Q: The target is a calponin-homology (CH) domain-containing protein from Dracunculus medinensis: MQADLLIAVKVANDFKTEAQQEILKLSDKINELQKRRHSSRRNALLHWAKKIIANQYSQLDVTNFSSDWADGRALCFLFSAFFPKKIDIIGNLNAEKCVELALKTGQEVGVSVNLSVPDFVREDRPDWTIIMKYILNVYYIVSDLGKYTNM

The starting minibinder is: DDDDEDFSQFLKSVFKSDEEEDRLLKKIEKALKQLEEAEDDLPSDKDDEKSFRVIALIFSVLQGLYGGLKDYLKLVEKSLEEIDRFFSDSN

Modelled complex:
Amino acid sequence: MQADLLIAVKVANDFKTEAQQEILKLSDKINELQKRRHSSRRNALLHWAKKIIANQYSQLDVTNFSSDWADGRALCFLFSAFFPKKIDIIGNLNAEKCVELALKTGQEVGVSVNLSVPDFVREDRPDWTIIMKYILNVYYIVSDLGKYTNM
Amino acid sequence: DDDDEDFSQFLKSVFKSDEEEDRLLKKIEKALKQLEEAEDDLPSDKDDEKSFRVIALIFSVLQGLYGGLKDYLKLVEKSLEEIDRFFSDSN
């Protein structure tokens, strides 16, 4: 009967609409938790770098992936913890030369993320996302070294 | 120091690629493609029998998608709980 089928279509469409709404709510929740997971992963990486850098130079306290990296010292000390023969932090280098030394060291040890001095030394603060990507690449490199040699 | 080794192992788990996560994301992507294809099959004119069959198919795909998304949510929630527990204990 045509009236029964028309009612069935309307009911099915209502169920479809409800399911779509529930999926949107679930997707929004997943997106919220993914943002929190990304933030928590960022904080874990920052804690790792902070602990290693402070062990190299206790007066340097790293609390972000932006302004605290701008003068190159944090990155130099991070590299010196794992590659002391490839980097020699002598005297008070200006920010540009310090970043140049750090980035040269990174290239020598296999960091594939290409950054330059203007990414660090700026009128405004560095972009934390590109700094974090660089430091994550460093983390992967030194973790692989631990796989082949005891750290 | 044992604490340094525990944190190193924890950090590796936080950034480790998970085969289960990759599998779930691929299943969700497939379900989204199936949903798009099914929605394209909705008749433009008044064909109530075809409309019912396509809507029923869409609902079935939506149920599968919902299940996949719930599984993925549980995986992300577990990952978050492990991270939160670790930093709570280190305070």

Where do they meet?

A: Binder helix 2 follows a helical stretch of the target from Leu5 to His47. Helix 1 covers a hydrophobic patch around target Trp48 and Tyr139, beside positively charged Arg37 and Arg41. All structures, and all verdicts on whether binding rises, falls or holds, are computed rather than measured.

Q: Binder Ser79, in helix 2, grazes target Arg37 and Arg41. What does Ser79His do?

A: It is predicted to stabilize the complex and becomes the running best. His79 hydrogen-bonds to target Arg37 and rests against it, probably because the ring reaches farther than serine.

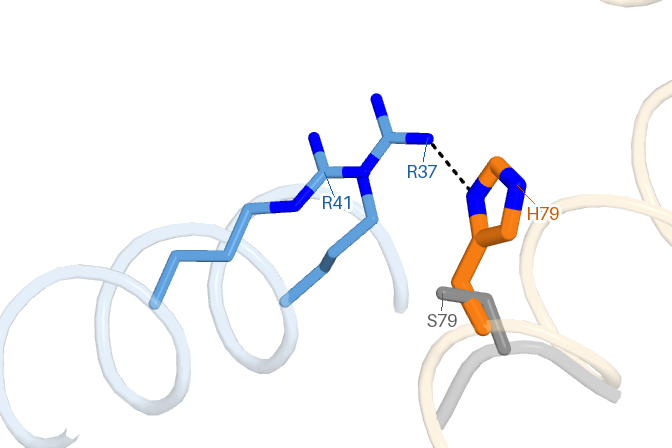
Ser79His beside target Arg37 and Arg41, with the old side chain gray, the new orange and the target's residues blue. These views use one predicted model apiece and draw its polar contacts as dashes; a bond that most other predictions lack is treated as absent in the text.

Q: In helix 1, Leu11 contacts target Ala44, Trp48 and Tyr139, Asp18 has no steady partner, and Glu39 brushes target Gln20. What about Leu11Phe, Asp18Glu and Glu39Leu?

A: A large predicted loss, so none is kept. No reliable pose emerges to show which swap is responsible.

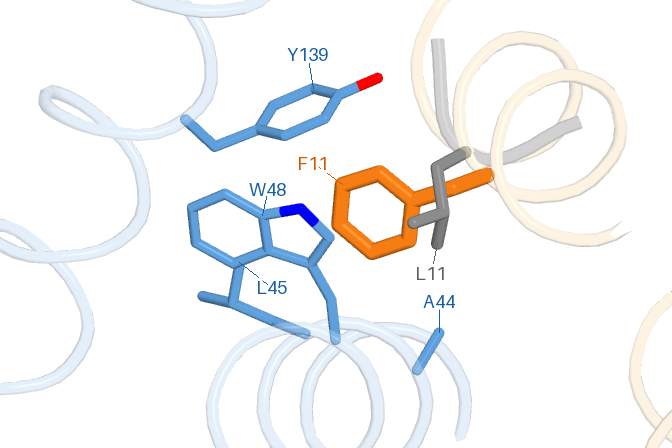
Leu11Phe with target Ala44, Leu45, Trp48 and Tyr139.

Q: And Leu11Phe alone, in that same patch?

A: Predicted binding is essentially unchanged, and leucine stays. The ring keeps leucine's contacts and adds target Leu45, suggesting that the previous loss involved the other swaps.

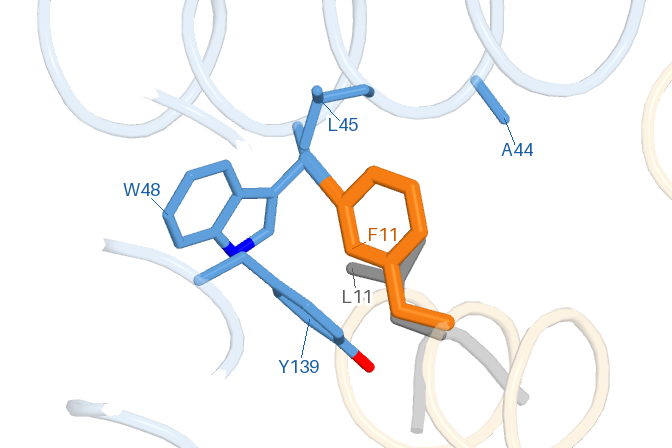
Leu11Phe among target Ala44, Leu45, Trp48 and Tyr139.

Q: Helix 1's Phe7 touches target His47, while helix 2's Leu73 touches target Leu26, Lys29, Ile30 and Leu33. How do Phe7Leu and Leu73Glu fare?

A: This design is predicted to bind more tightly, and both swaps carry forward. Leu7 contacts target His47 and Trp48, while binder Glu73 and Glu77 form salt bridges with target Lys29. Charge pairing may explain the gain, though neither swap is isolated.

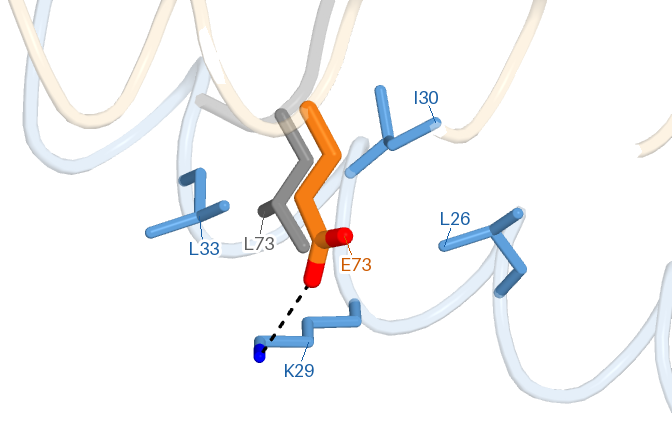
Leu73Glu with target Leu26, Lys29, Ile30 and Leu33.

Q: Helix 1's Glu21 pairs with target Arg37. Suppose Glu21Leu joins Leu11Phe in the hydrophobic patch and Asp18Glu at the unengaged position?

A: The design is far less likely to bind, by the model, and is dropped without a dependable pose. Both steep losses share Leu11Phe and Asp18Glu, casting suspicion on Glu18 or the combination.

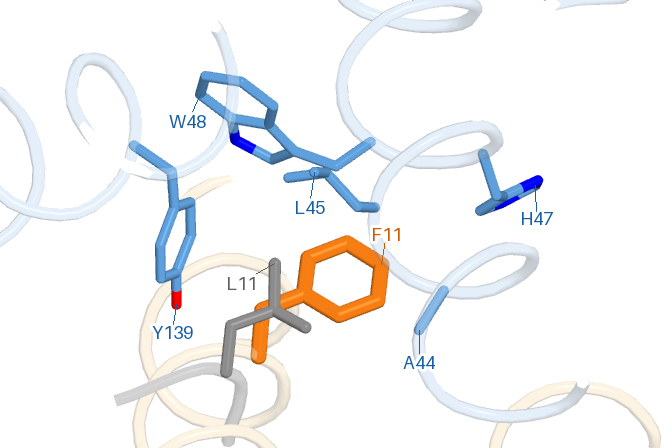
Leu11Phe near target Ala44, His47, Trp48 and Tyr139.

Q: Also in helix 1, Ser8 makes a backbone hydrogen bond with target Tyr139, and Phe15 lies against target Arg41, Leu45, Leu136 and Tyr140. What of Ser8Leu with Phe15Met?

A: They are predicted to destabilize the complex greatly and are discarded. Leu8 touches target Tyr139 without that bond. Met15 reaches Tyr139 but loses target Arg41, Leu45 and a backbone bond to Tyr140. Either disruption could matter.

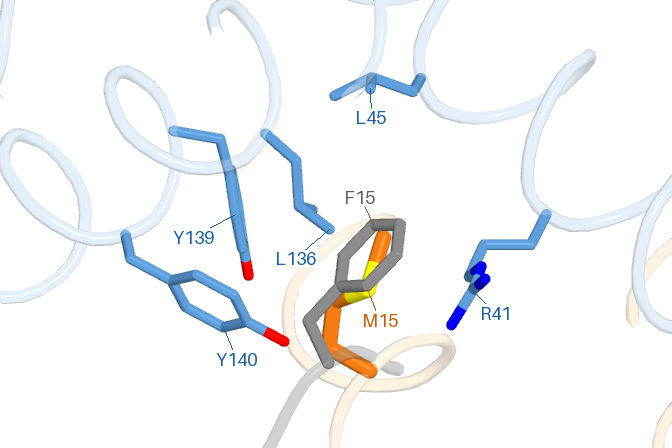
Phe15Met with target Arg41, Leu45, Leu136, Tyr139 and Tyr140.

Q: Binder Glu39 skims target Gln20. In helix 2, Phe87 contacts target Ala44 and His47, and Ser90 lacks a steady contact. What follows from Glu39Leu, Phe87Ile and Ser90Thr?

A: A predicted gain, giving a new running best with a shifted pose. Leu39 meets target Lys16 and Ala19, Ile87 meets target Asn43 and His47, and Thr90 hydrogen-bonds to target His47 and, through backbone, Lys51. Engaging two nearly idle positions plausibly helps, but the credit can't be divided.

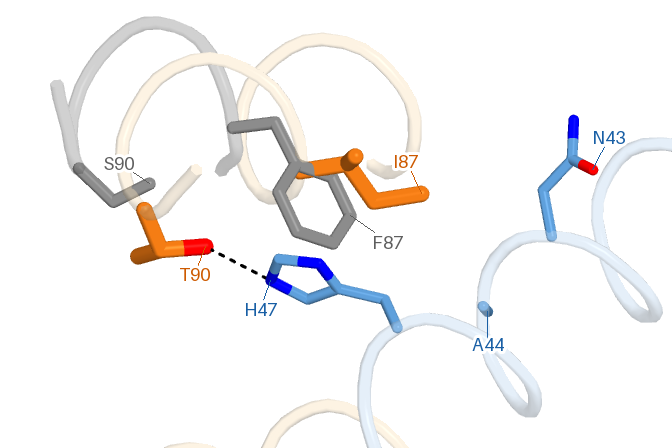
Phe87Ile and Ser90Thr near target Asn43, Ala44 and His47, with the old binder overlaid on the new pose.

Q: Binder Leu11 now sits against target Ala44, Leu45, Trp48 and Tyr139. What does Leu11Phe do here?

A: The design is predicted to bind more weakly, so leucine remains. Phe11 lands on target His38, Arg42 and Met132 instead. Perhaps the shifted interface accommodates a ring less readily.

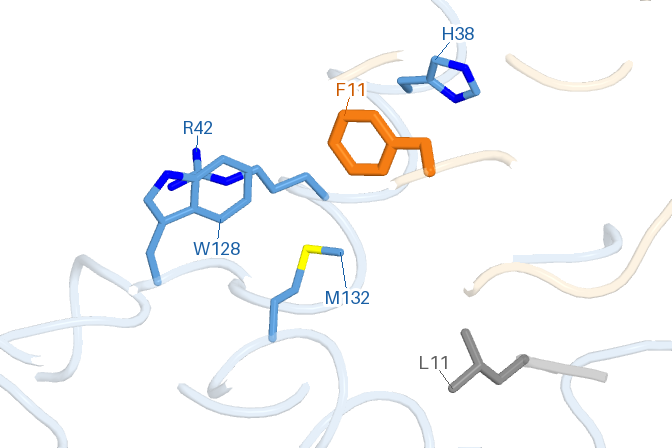
Leu11Phe near target His38, Arg42, Trp128 and Met132, with the old binder overlaid on the new pose.

Q: Helix 1's Lys12 has a backbone bond to target Tyr139, Phe15 touches target Leu136 and Tyr139, and loop residue Pro43 touches target Val9 and Asn13. How about Lys12Gln, Phe15Met and Pro43Ser?

A: Predicted binding holds level, and the running best stands. Gln12 preserves the bond, Met15 retains only target Leu136, and Ser43 hydrogen-bonds to target Lys16, which loses two backbone bonds. These changes may cancel.

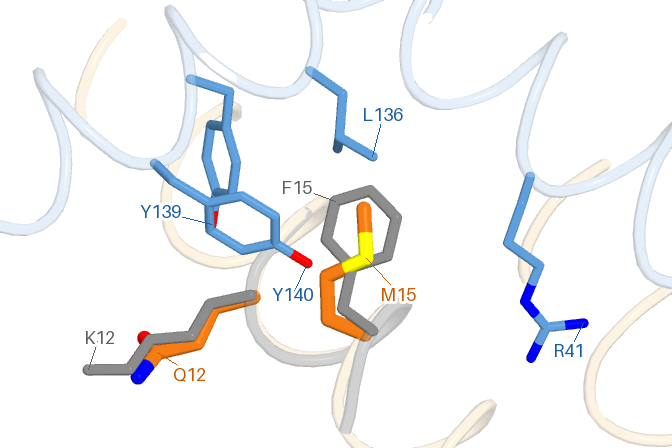
Phe15Met and Lys12Gln with target Arg41, Leu136, Tyr139 and Tyr140.

Q: Binder Glu21 now bridges target Arg37 and Arg41. What if Glu21Leu accompanies Phe15Met, beside target Leu136 and Tyr139?

A: No real change is predicted, and neither is kept. Met15 moves to target Arg41, while Leu21 still leans on target Arg37. New hydrogen bonds to target Trp48 and Asn55 may offset the missing salt bridges.

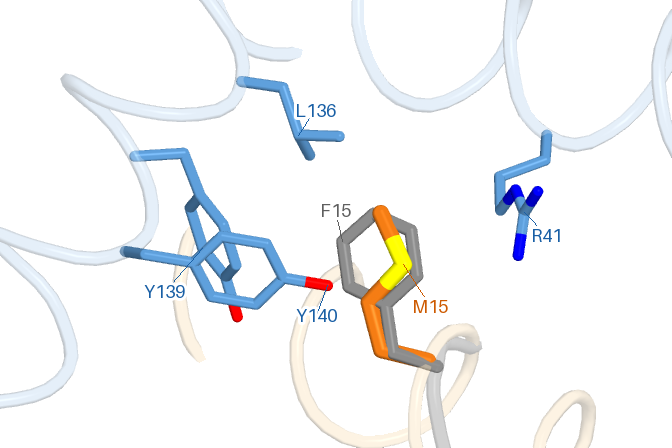
Phe15Met beside target Arg41, Leu136, Tyr139 and Tyr140.

Q: Loop residue Leu42 contacts target Phe15 and Lys16. In helix 2, Tyr66 hydrogen-bonds to target Glu22 and, with Leu69, covers target Leu26. What about Leu42Met, Tyr66Arg and Leu69Asn?

A: Binding is much less likely, by the model, and the design is set aside. Its pose is uncertain, but polar replacements may suit target Leu26 poorly.

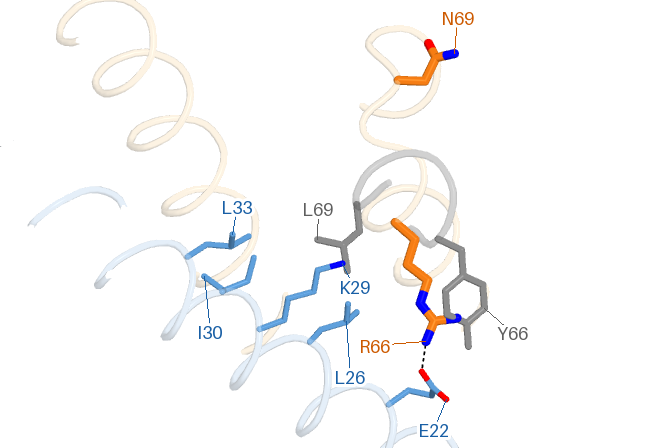
Tyr66Arg and Leu69Asn near target Glu22, Leu26 and Lys29.

Q: Helix 1's Ser17 hydrogen-bonds to target Arg41, and Asp22 pairs with target Arg37. Binder Leu69 touches target Leu26 and Lys29. How do Ser17Tyr, Asp22Glu and Leu69Asp fare?

A: The predicted loss is severe, and they are dropped. No trustworthy pose results. Disturbing the arginine contacts or putting charge against target Leu26 could be costly.

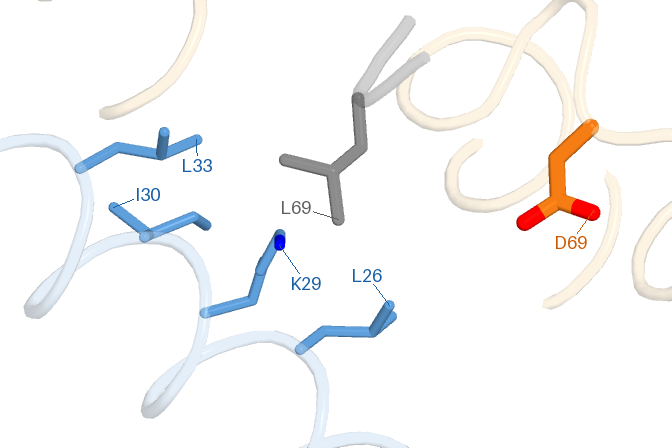
Leu69Asp, overlaid on the earlier pose, near target Leu26, Lys29, Ile30 and Leu33.

Q: Helix 2's Asp48 touches target Ala8. What if Asp48Arg comes with Leu11Phe in the hydrophobic patch and Glu21Ile at the arginine pair?

A: They are predicted to destabilize the complex sharply, so none stays. Phe11 and Arg48 keep their predecessors' partners, but Ile21 cannot form salt bridges, and two backbone bonds to target Tyr139 disappear. Those losses may add up.

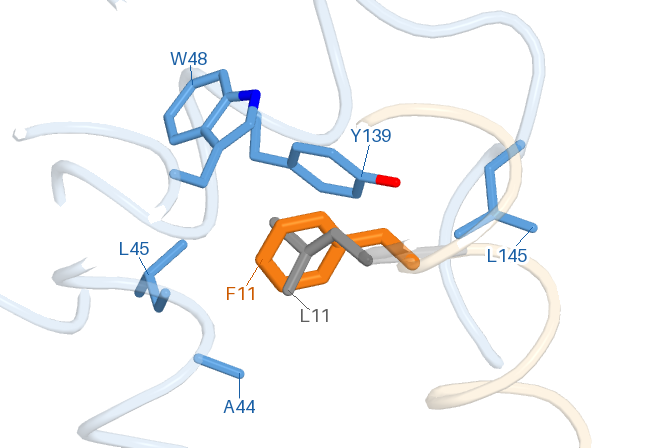
Leu11Phe with target Ala44, Leu45, Trp48, Tyr139 and Leu145.

Q: At the binder's N-terminus, Asp1 has no steady partner and Asp4 grazes target Ile52 and Asn55. What about Asp1Ser and Asp4Val, plus Lys12Gln beside target Tyr139?

A: Predicted binding is much the same, leaving the running best in place. Val4 contacts target Ile52 and Phe82, Ser1 stays free, and Gln12 keeps the backbone bond. Extra packing here seems to add little.

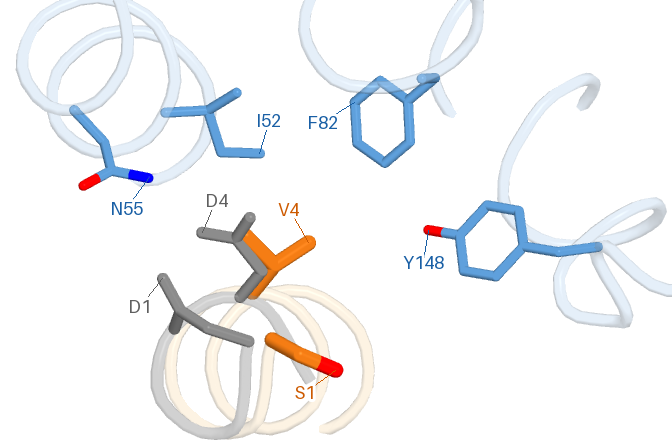
Asp4Val and Asp1Ser with target Ile52, Asn55, Phe82 and Tyr148.

Q: Helix 1's Leu25 rests on target Gln34. What does Leu25Glu do?

A: It is predicted to be roughly neutral and isn't adopted. Glu25 pairs with target Arg37 and hydrogen-bonds to Gln34, but binder Tyr72 loses its own bond to Gln34, possibly an even trade.

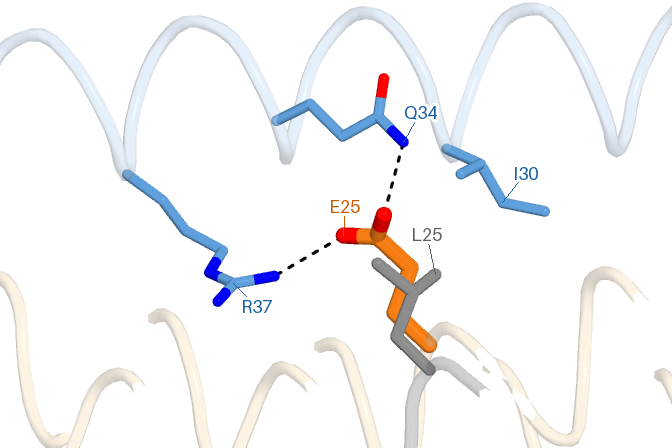
Leu25Glu with target Ile30, Gln34 and Arg37.

Q: Binder Glu21 bridges the arginine pair, Tyr66 contacts target Glu22 and Leu26, and His79 now only brushes target Arg41. What of Glu21Gly, Tyr66Trp and His79Arg?

A: By the model, this design is far less likely to bind, and it is rejected. Without a credible pose, reasons are guesses: glycine may loosen helix 1, tryptophan may crowd its site, or Arg79 may repel the target's arginines.

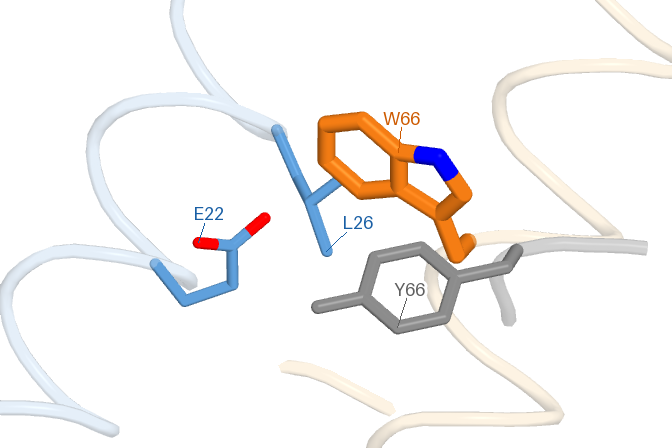
Tyr66Trp, overlaid on the earlier pose, beside target Glu22 and Leu26.

Q: Binder Asp18 now pairs with target Arg37 and Arg41. Helix 2's Leu62 skims target Glu22 and Leu26, and terminal Asn91 skims target His47, Lys50 and Lys51. How about Asp18Gln, Leu62Phe and Asn91Arg?

A: Neither gain nor loss is predicted, so the running best holds. Gln18 gives up the salt bridges, Phe62 covers target Ala19, Glu22, Ile23 and Leu26, and Arg91 makes a backbone bond with target Lys51. The additions may compensate for the lost charge.

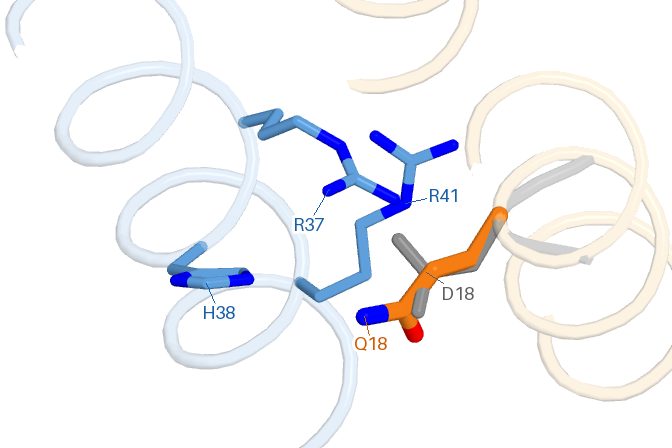
Asp18Gln with target Arg37, His38 and Arg41.

Q: Binder Asp4 grazes target Ile52 and Asn55, Leu39 contacts target Lys16 and Ala19, and Asp48 touches target Ala8. What do Asp4Phe, Leu39Met and Asp48Arg do?

A: The design is predicted to bind far more weakly and is discarded. Phe4 settles against target Ile52 and Asn55, while Met39 adds target Gln20 but loses a backbone bond to Lys16. Both designs containing Asp48Arg fare badly, though its unchanged contact doesn't explain why.

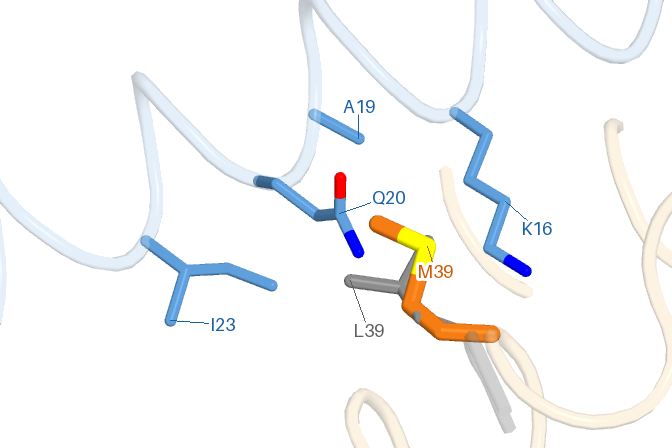
Leu39Met with target Lys16, Ala19, Gln20 and Ile23.

Q: Which design is best overall?

A: The one carrying Phe7Leu, Glu39Leu, Leu73Glu, Ser79His, Phe87Ile and Ser90Thr, a large predicted gain over the start with a confidently modelled interface: DDDDEDLSQFLKSVFKSDEEEDRLLKKIEKALKQLEEALDDLPSDKDDEKSFRVIALIFSVLQGLYGGLKDYEKLVEKHLEEIDRFISDTN

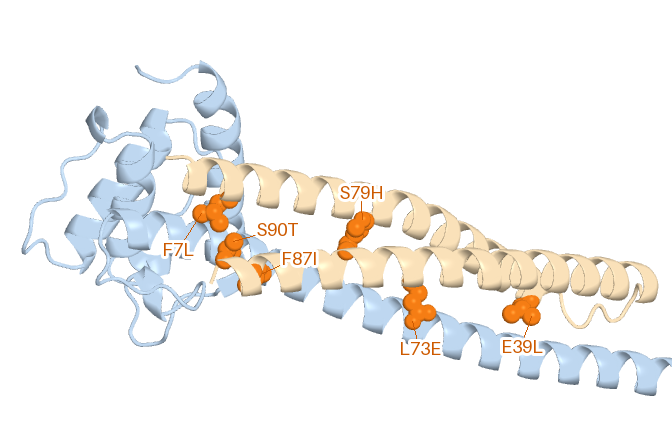
The final complex, target pale blue and binder pale orange, with changed side chains as orange spheres.

Q: What does this target want from a binder?

A: The predictions favor hydrophobic side chains at binder positions 11 and 15, around target Tyr139, and Leu39 against target Lys16 and Ala19. Binder Tyr66 and Leu69 cover target Leu26, while Ile87 and hydrogen-bonding Thr90 engage target His47. They also favor acids facing positive charge: binder Glu73 at target Lys29, and Asp18, Glu21 and Asp22 around target Arg37 and Arg41, although losing one of that trio is sometimes tolerated.

Phenylalanine at binder position 11 brings no predicted benefit. Polar residues at 69, replacements for Tyr66, Asp18Glu and Asp48Arg look best avoided, though each appears only alongside other swaps.